Shaping a nanobody against Galdieria Pcc1

The surface in question lies on the helices of Pcc1, a transcription factor from Galdieria. Two stretches of the chain, far apart in sequence, contribute to it, mixing aliphatic and aromatic side chains with some polar and charged ones. The binder is a nanobody of 124 residues, with three variable loops (CDR1, CDR2 and CDR3) set on a framework.

Target sequence: MESESSTWPCYEEHWVPFASPDLALVALKSIQADPELRPNQVKRILSVQDNSLHVQLYAKDERALRMALQSLQQMIYVVQTAITWFSTDYWKTAA

Starting nanobody: QVQLVESGGGLVQAGGSLRLSCAASERIGSFTPMGWFRQAPGKEREFVAAIFWGSGITDYADSVKGRFTISRDNNKNTISLQMNSLKPEDTAVYYCAALEFSLRGGRVVPDTHWGQGTQVTVSS

Co-folded model of the target and the binder:
Amino acid sequence: MESESSTWPCYEEHWVPFASPDLALVALKSIQADPELRPNQVKRILSVQDNSLHVQLYAKDERALRMALQSLQQMIYVVQTAITWFSTDYWKTAA
Amino acid sequence: QVQLVESGGGLVQAGGSLRLSCAASERIGSFTPMGWFRQAPGKEREFVAAIFWGSGITDYADSVKGRFTISRDNNKNTISLQMNSLKPEDTAVYYCAALEFSLRGGRVVPDTHWGQGTQVTVSS
């Protein structure tokens, strides 16, 4: 088998912290339900490590990597906002 | 814009069961949390149960854990709340809610949508 670096020369790795492993799992499962649009250009590996969502992105070139990262950042923001929607006391003051 | 319609409320004796449903007018995004809130007369609206559409992960208020179950039906764009072992204290108007996200000028904008409510009355 070819190595990941010869097939996917562009790589980034990120850890995104959450308040708990359960919340990191919400992020993992929510993002995995939205499959990669260009699987021949980007490989996306997500996992949970402690309280963090671990993100590994492999791409065929820098443009594909940057586009995949931008899309992922938006998905992470949406999940974080949704978690805040459930996890804050603002429901006590809604009305 | 999504519209939410609750159904399934009614009058039931203590210890009984009811199943609420909430139909969404549009397809629910995989990141959208949906849930149930309730408001009794003279009280603040309180959280009951929620589900993340994409992940299926659920959360419940302590007062309903073990008695209520939230679920989703991907094919019908609905969530449901199965309410068992009902108590008079569960009497309230139950509201469905969803947090929708839209993209405006490259920014994600959150917006909360509420249903009209359905009355649940539990008699002793």
């Amino acid at each position: 088998m070819e190595s990941e670096s010869s097939t996917w020369p562009c790589y980034e790795e990120h850890w995104v912290p959450f308040a708990s492993p359960d919340l990191a799992l919400v992020a993992l499962k929510s993002i995995q339900a939205d499959p990669e649009l260009r699987p021949n250009q980007v490989k996306r590996i997500l996992s949970v490590q402690d309280n963090s969502l671990h993100v590994q992105l492999y791409a065929k070139d820098e443009r594909a990597l940057r586009m995949a990262l931008q899309s992922l950042q938006q998905m992470i923001y949406v999940v974080q906002t949704a978690i805040t929607w459930f996890s804050t006391d603002y429901w006590k003051t809604a009305a | 814009q999504v519209q939410l319609v609750e159904s399934g409320g009614g009058l039931v004796q203590a210890g009984g069961s009811l199943r609420l449903s909430c139909a969404a007018s549009e397809r629910i995004g995989s990141f959208t949390p949906m849930g149930w809130f309730r408001q009794a007369p003279g009280k603040e609206r309180e959280f009951v149960a929620a589900i993340f559409w994409g992940s299926g992960i659920t959360d419940y208020a302590d007062s309903v854990k073990g008695r209520f179950t939230i679920s989703r039906d991907n094919n019908k764009n609905t969530i449901s709340l199965q309410m068992n072992s009902l108590k008079p204290e569960d009497t309230a108007v139950y509201y469905c809610a969803a947090l929708e996200f839209s993209l405006r000028g490259g920014r994600v904008v959150p917006d909360t949508h509420w249903g009209q409510g359905t009355q649940v009355t539990v008699s002793s």

All the structures and binding effects here come from computation, and none has been checked by experiment. Residues are numbered straight along each chain, without an antibody numbering scheme, and changes always refer to the nanobody. Each candidate is built from the best design so far, the current lead. At the outset that is the starting nanobody, which the model cannot place on Pcc1 with any certainty.

The first candidate, S30D/A98V/G106F, is predicted to bind more loosely than the current lead. It adds an acid to CDR1 and enlarges two small CDR3 residues, one into an aromatic ring. Neither version has a dependable position on the target, so there are no contacts to explain the loss.

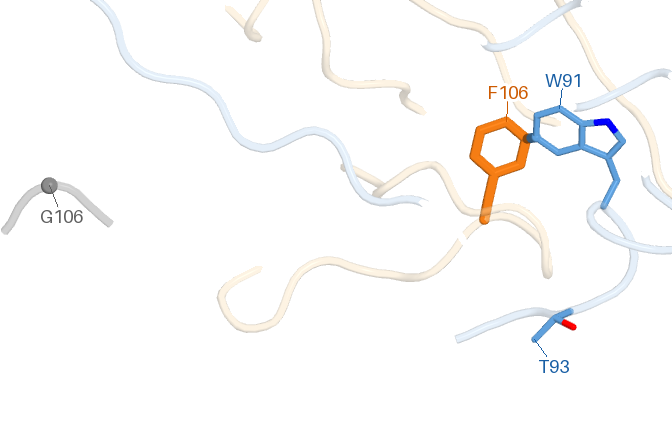
G106F near target W91 and T93, with the old binder laid onto the new pose; in all close-ups the old side chain is gray, the new one orange and target residues blue. Throughout, dashed lines are the polar contacts of just the one model drawn; the text counts only contacts that most of the models share.

For L103M/G106D, the predicted outcome is essentially no change in affinity. Both changes lie in CDR3, where methionine keeps the greasy character of leucine and aspartate adds a negative charge. The placement stays uncertain, and the tie leaves the lead as it is.

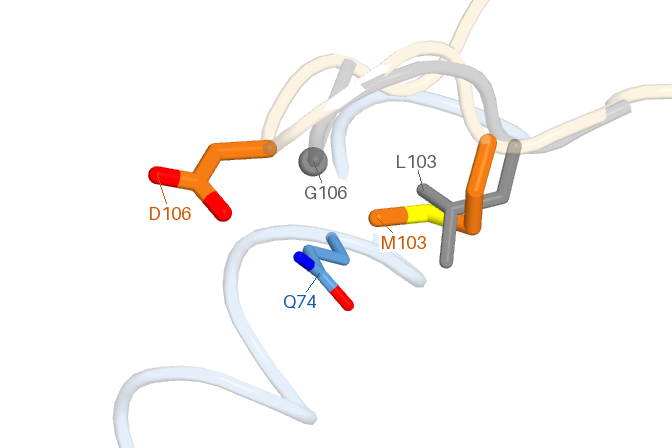
L103M/G106D, shown with target Q74.

By the model's reckoning, A98R/G106Y is a weaker binder than the current lead. It puts a long, charged side chain at the base of CDR3 and a tyrosine farther along. Arginine may be hard to fit where alanine sat, but without a settled complex that is a guess.

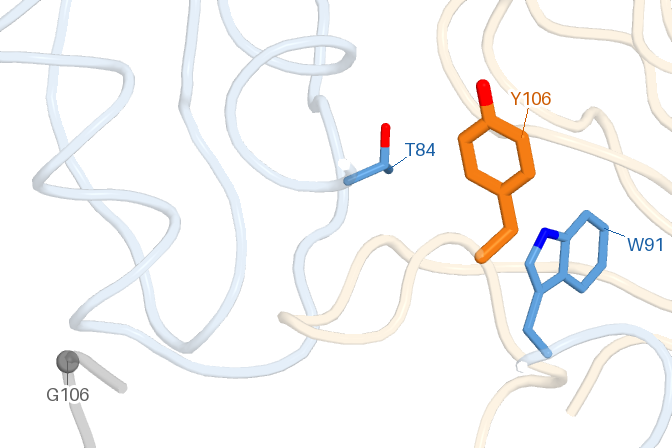
G106Y near target T84 and W91, with the old binder laid onto the new pose.

Against the current lead, F31W/P110Y likely loses on predicted binding. The CDR1 ring grows, and CDR3 trades a backbone-restraining proline for another aromatic. The extra ring surface yields no clear docking position.

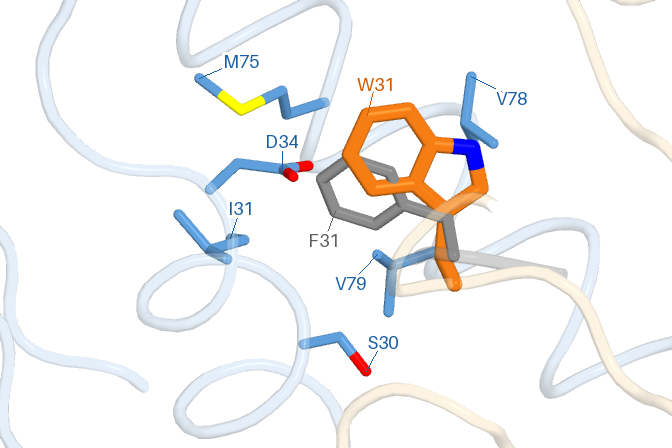
F31W, shown with target S30, I31, D34, M75, V78 and V79.

With F52V/I57S, the modeled binder is probably looser than the current lead. Both changes shrink hydrophobic side chains in CDR2, and the second adds a hydroxyl. The complex remains ill-defined, and the cost cannot be assigned to either one.

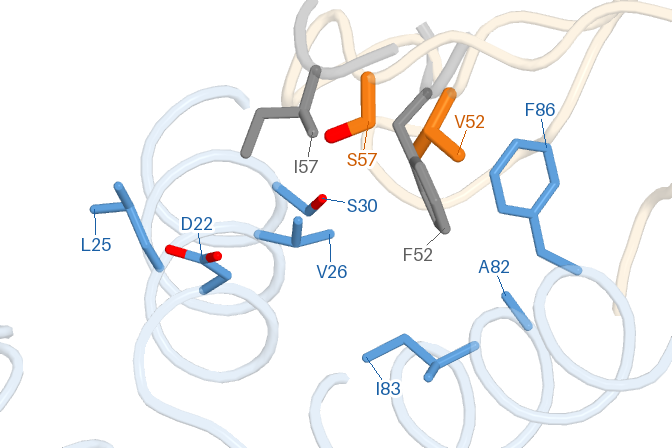
F52V/I57S, with target residues including V26, A82, I83 and F86.

S55N/F101L/V108G is expected to weaken the complex with the target. Alongside a polar swap in CDR2, it takes a ring and a branched side chain out of CDR3. Losing nonpolar surface could matter, though no trustworthy contacts are available to show it.

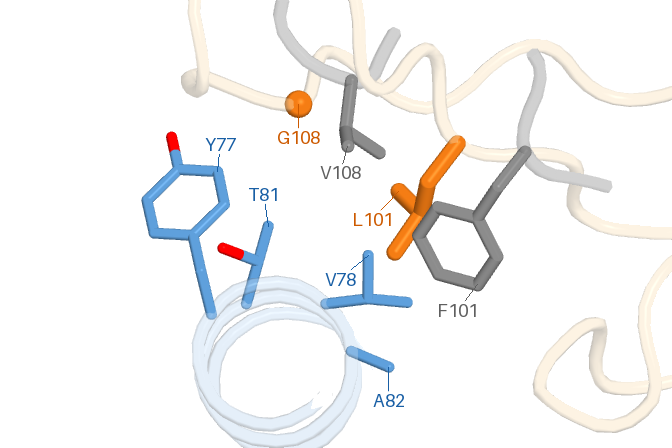
F101L/V108G, shown with target Y77, V78, T81 and A82.

Compared with the current lead, I51T/F52M gives roughly equivalent binding in the prediction. In CDR2, threonine keeps the branching of isoleucine while adding polarity, and methionine offers a flexible stand-in for the ring. This is a tie between two poorly placed designs, and neither change is kept.

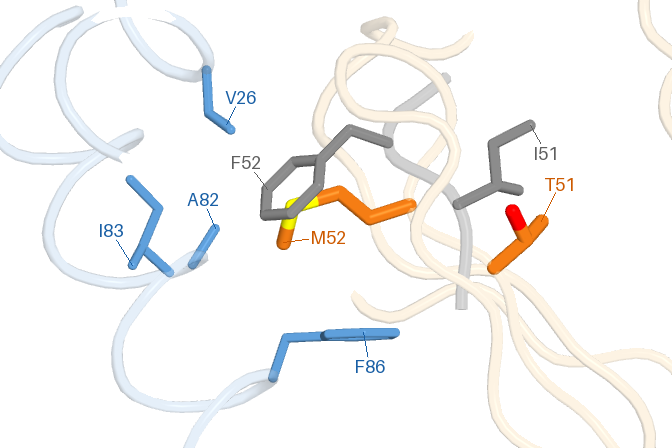
I51T/F52M, shown with target V26, A82, I83 and F86.

The forecast for F52Y/L99D is a loss of affinity. A hydroxyl goes onto the CDR2 ring, and a CDR3 leucine becomes an acid. Both groups are costly to bury without a partner, but the model cannot say where they would sit.

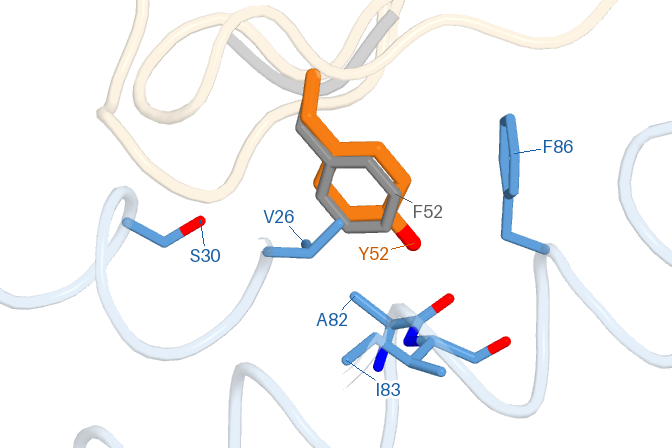
F52Y, shown with target V26, S30, A82, I83 and F86.

The model rates F31Q/F52A/G54E a weaker binder than the current lead. It removes a ring from each of CDR1 and CDR2 and puts a glutamate in place of a flexible CDR2 glycine. These more polar loops still find no definite site.

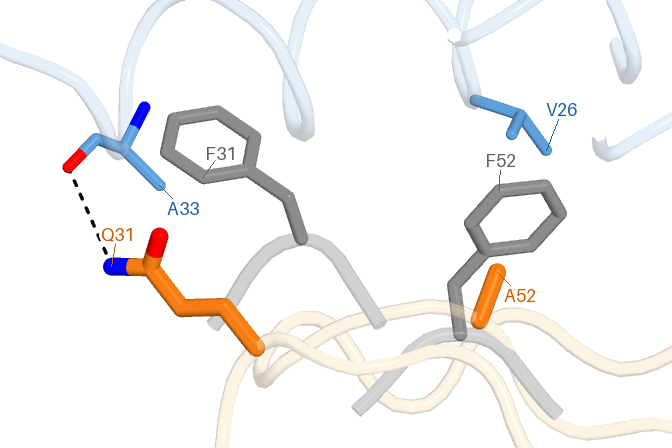
F31Q/F52A near target V26 and A33, with the old binder laid onto the new pose.

Set against the current lead, S30I/L99H likely loses on computed binding. CDR1 gains a hydrophobic side chain while CDR3 gives one up for a polar ring. With the docking unresolved, the reason is unclear.

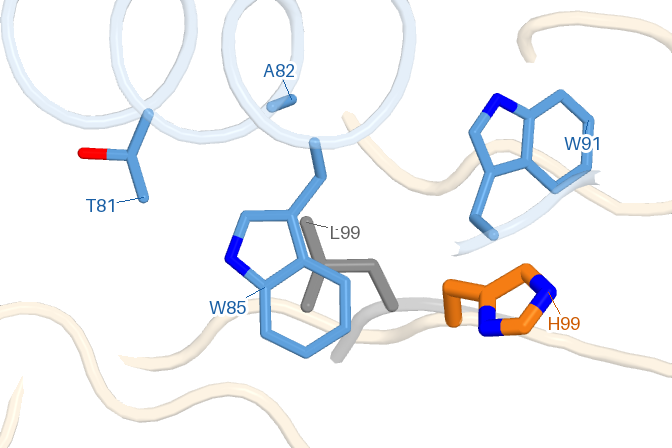
L99H, shown with target T81, A82, W85 and W91.

S30R/P33H leaves the binder probably looser than the current lead, according to the model. Both changes bring larger, polar side chains to CDR1, and neither gains a contact that can be relied on.

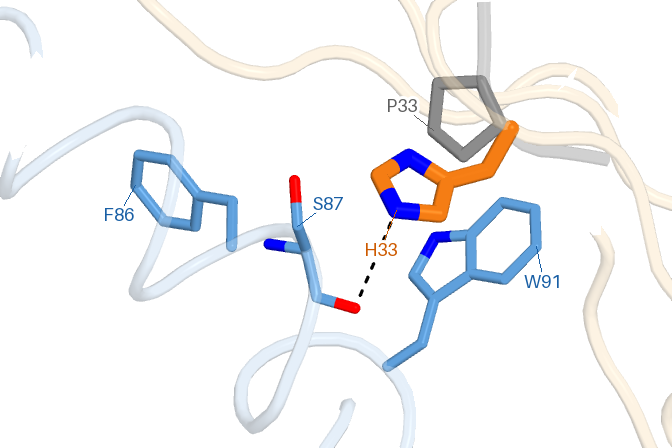
P33H near target F86, S87 and W91, with the old binder laid onto the new pose.

F31W/L99Q is expected to weaken the complex. Tryptophan returns to CDR1, this time with an amide replacing the CDR3 leucine. Again there is no firm placement to interpret, and the starting nanobody remains the lead.

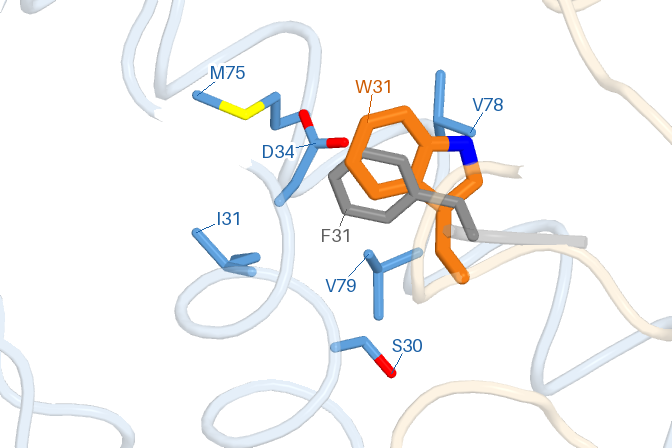
F31W, shown with target S30, I31, D34, M75, V78 and V79.

P33T/I57S, compared with the current lead, produces far tighter predicted binding. The nanobody now takes up a well-defined position on Pcc1. Its T33, in CDR1, rests against target F86 and W91, and its S57, in CDR2, also meets F86. Compact side chains plausibly leave room for these large target rings, and replacing proline frees a backbone NH and may let CDR1 adjust. Neither change earns the credit alone, and I57S has already appeared in a losing candidate with F52V. Both are carried into the new lead.

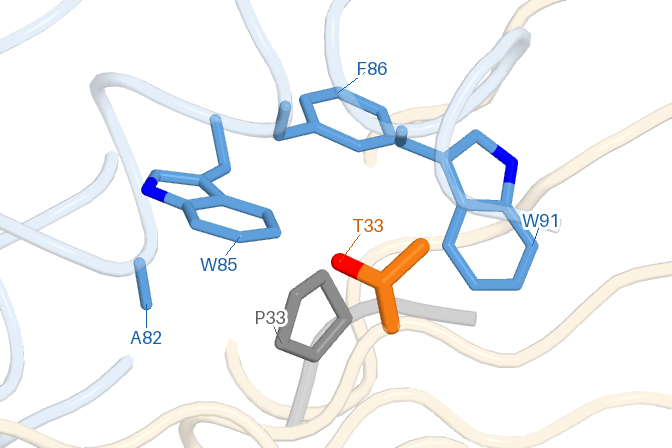
P33T, shown with target A82, W85, F86 and W91.

For F31W/S57I, the predicted outcome is a loss of affinity. In the lead, binder F31 lies against target S30, I31, M75, V78 and V79. Tryptophan keeps M75 and V78 and reaches the acidic D34, but loses the other three. The restored isoleucine at binder position 57 meets target V26 and K29 instead of F86, binder S55 comes away from target V26, and the nanobody as a whole shifts. The larger side chains may not fit the earlier arrangement, though their effects cannot be separated. The lead stands.

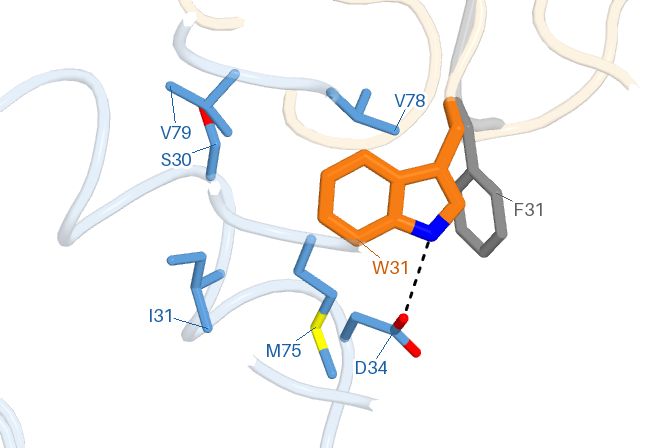
F31W with target S30, I31, D34, M75, V78 and V79, the old binder laid onto the new pose.

By the model's reckoning, G29S/G106N is a stronger binder than the current lead. Position 29 in CDR1 makes no consistent target contact as either glycine or serine, and position 106 in CDR3 only grazes target Y77 before and after. Elsewhere, binder F31 gains contact with target A82, while binder S55 loses target V26. The changed residues' own contacts do not explain the gain. Replacing two glycines may steady the loops, but that is an inference. Both changes join the lead.

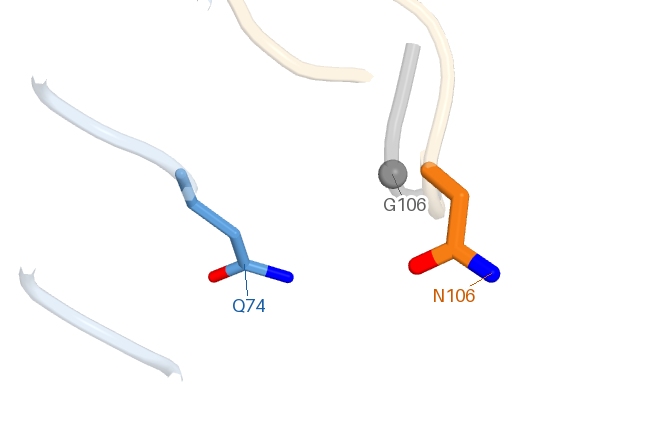
G106N near target Q74, with the old binder laid onto the new pose.

Against the current lead, S30W/F101T/V108N likely loses on predicted binding by a wide margin. The model can no longer place the nanobody reliably. In the lead, binder F101 covers target T81, A82 and W85, and binder V108 sits against target Y77, V78 and T81. Together they give CDR3 a nonpolar face along one helix, which threonine and asparagine would reproduce poorly. Meanwhile binder S30, which only brushes target V26, K29 and S30, becomes a bulky tryptophan. Lost packing, crowding or both could be responsible, and the changes are dropped.

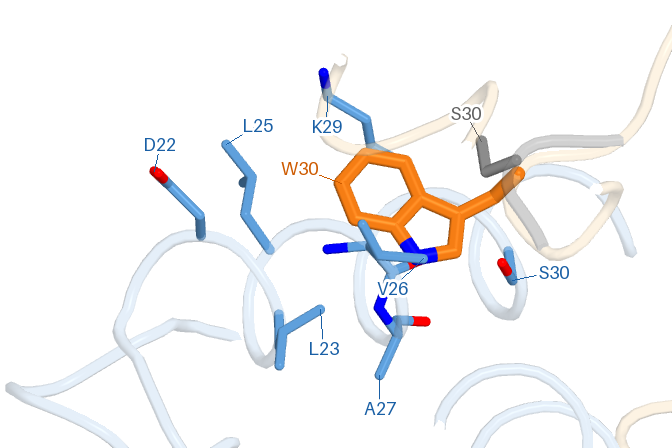
S30W with target residues including V26, K29 and S30, the variant laid onto the earlier design's pose.

With F52G/L99I, the modeled binder is probably far looser than the current lead. Here too the defined complex disappears. Binder F52 spans both stretches of the site, touching target L23 and V26 on one side and A82, I83 and F86 on the other, and glycine has no side chain to fill that hydrophobic space. Binder L99 lies against target W85 and W91, where isoleucine would offer similar chemistry in a different shape. The missing ring is the more obvious suspect, but it is not tested alone. The lead is unchanged.

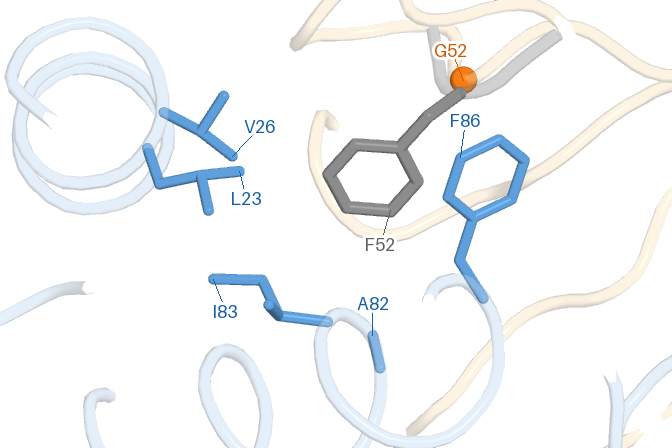
F52G with target L23, V26, A82, I83 and F86, the variant laid onto the earlier design's pose.

S30D/F31Y/N106R is expected to strengthen the complex with the target. Where binder S30 made only glancing contacts, D30 settles against target K29. The opposite charges may help, although the model shows packing rather than a salt bridge. Binder Y31 keeps the contacts of phenylalanine with target S30, V78, V79 and A82, and binder R106 lightly touches target Q74 as well as Y77. The closer contact with K29 is the most visible difference, but the credit is shared, and S30D was part of an earlier loss with other partners. All three changes are kept.

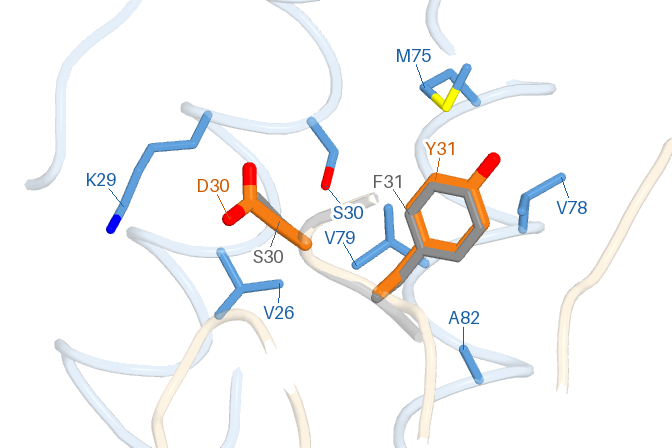
S30D/F31Y, with target residues including K29, S30, V78, V79 and A82.

Compared with the current lead, F52Y/G54N produces far looser predicted binding. The nanobody again loses its clear placement. Tyrosine would bring a hydroxyl into the nonpolar cluster of target L23, V26, A82, I83 and F86 that surrounds binder F52, perhaps with no room or hydrogen-bond partner for it. Binder G54 only skims target V26, but asparagine there could crowd the helix or alter the CDR2 turn. Either could explain the result, and neither is kept.

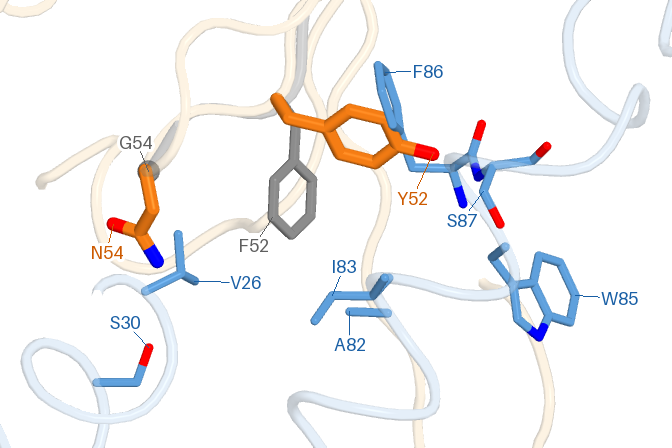
F52Y/G54N with target residues including V26, A82, I83 and F86, the variant laid onto the earlier design's pose.

The best design overall is therefore the S30D/F31Y/N106R candidate. Relative to the start it carries G29S/S30D/F31Y/P33T/I57S/G106R, with far stronger predicted binding and a confidently modeled interface.

Final nanobody: QVQLVESGGGLVQAGGSLRLSCAASERISDYTTMGWFRQAPGKEREFVAAIFWGSGSTDYADSVKGRFTISRDNNKNTISLQMNSLKPEDTAVYYCAALEFSLRGRRVVPDTHWGQGTQVTVSS

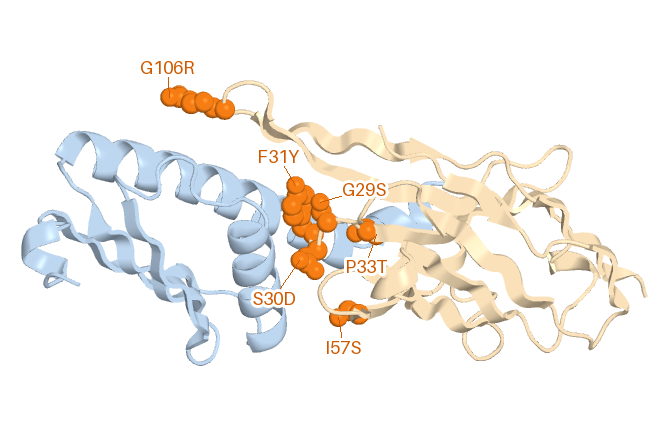
The whole final complex, with the target pale blue, the binder pale orange and the side chains that differ from the start as orange spheres.

The predictions favor a binder that covers these helices with a well-fitted, mostly hydrophobic surface. Phenylalanine at binder position 52 spans target L23, V26, A82, I83 and F86, and tyrosine or phenylalanine at 31 covers target V78, V79 and A82. In CDR3, nonpolar L99, F101, L103, V108 and P110 follow the target from Q74 to W85, with L99 also reaching W91. The framework helps too: binder F37 and F47, along with A50 in CDR2, gather around target W91.

Beside target F86, the favored pair is small and polar, binder T33 and S57. Acids suit the target's lysines in the final model, with binder D30 against K29 and binder D59 forming a salt bridge to K92. Binder positions 29 and 106 make little direct contact, and serine and arginine there belong to the best combination.

The predictions argue against tryptophan at binder positions 30 and 31, against replacing L99, and against shrinking F101 and V108 or making them polar. At 52, glycine, alanine, valine and tyrosine all appear only in losing candidates, and methionine only in a tie between poorly placed designs. Every change was made alongside others, so these are preferences drawn from combinations, best supported where a defined complex shows what the side chain touches.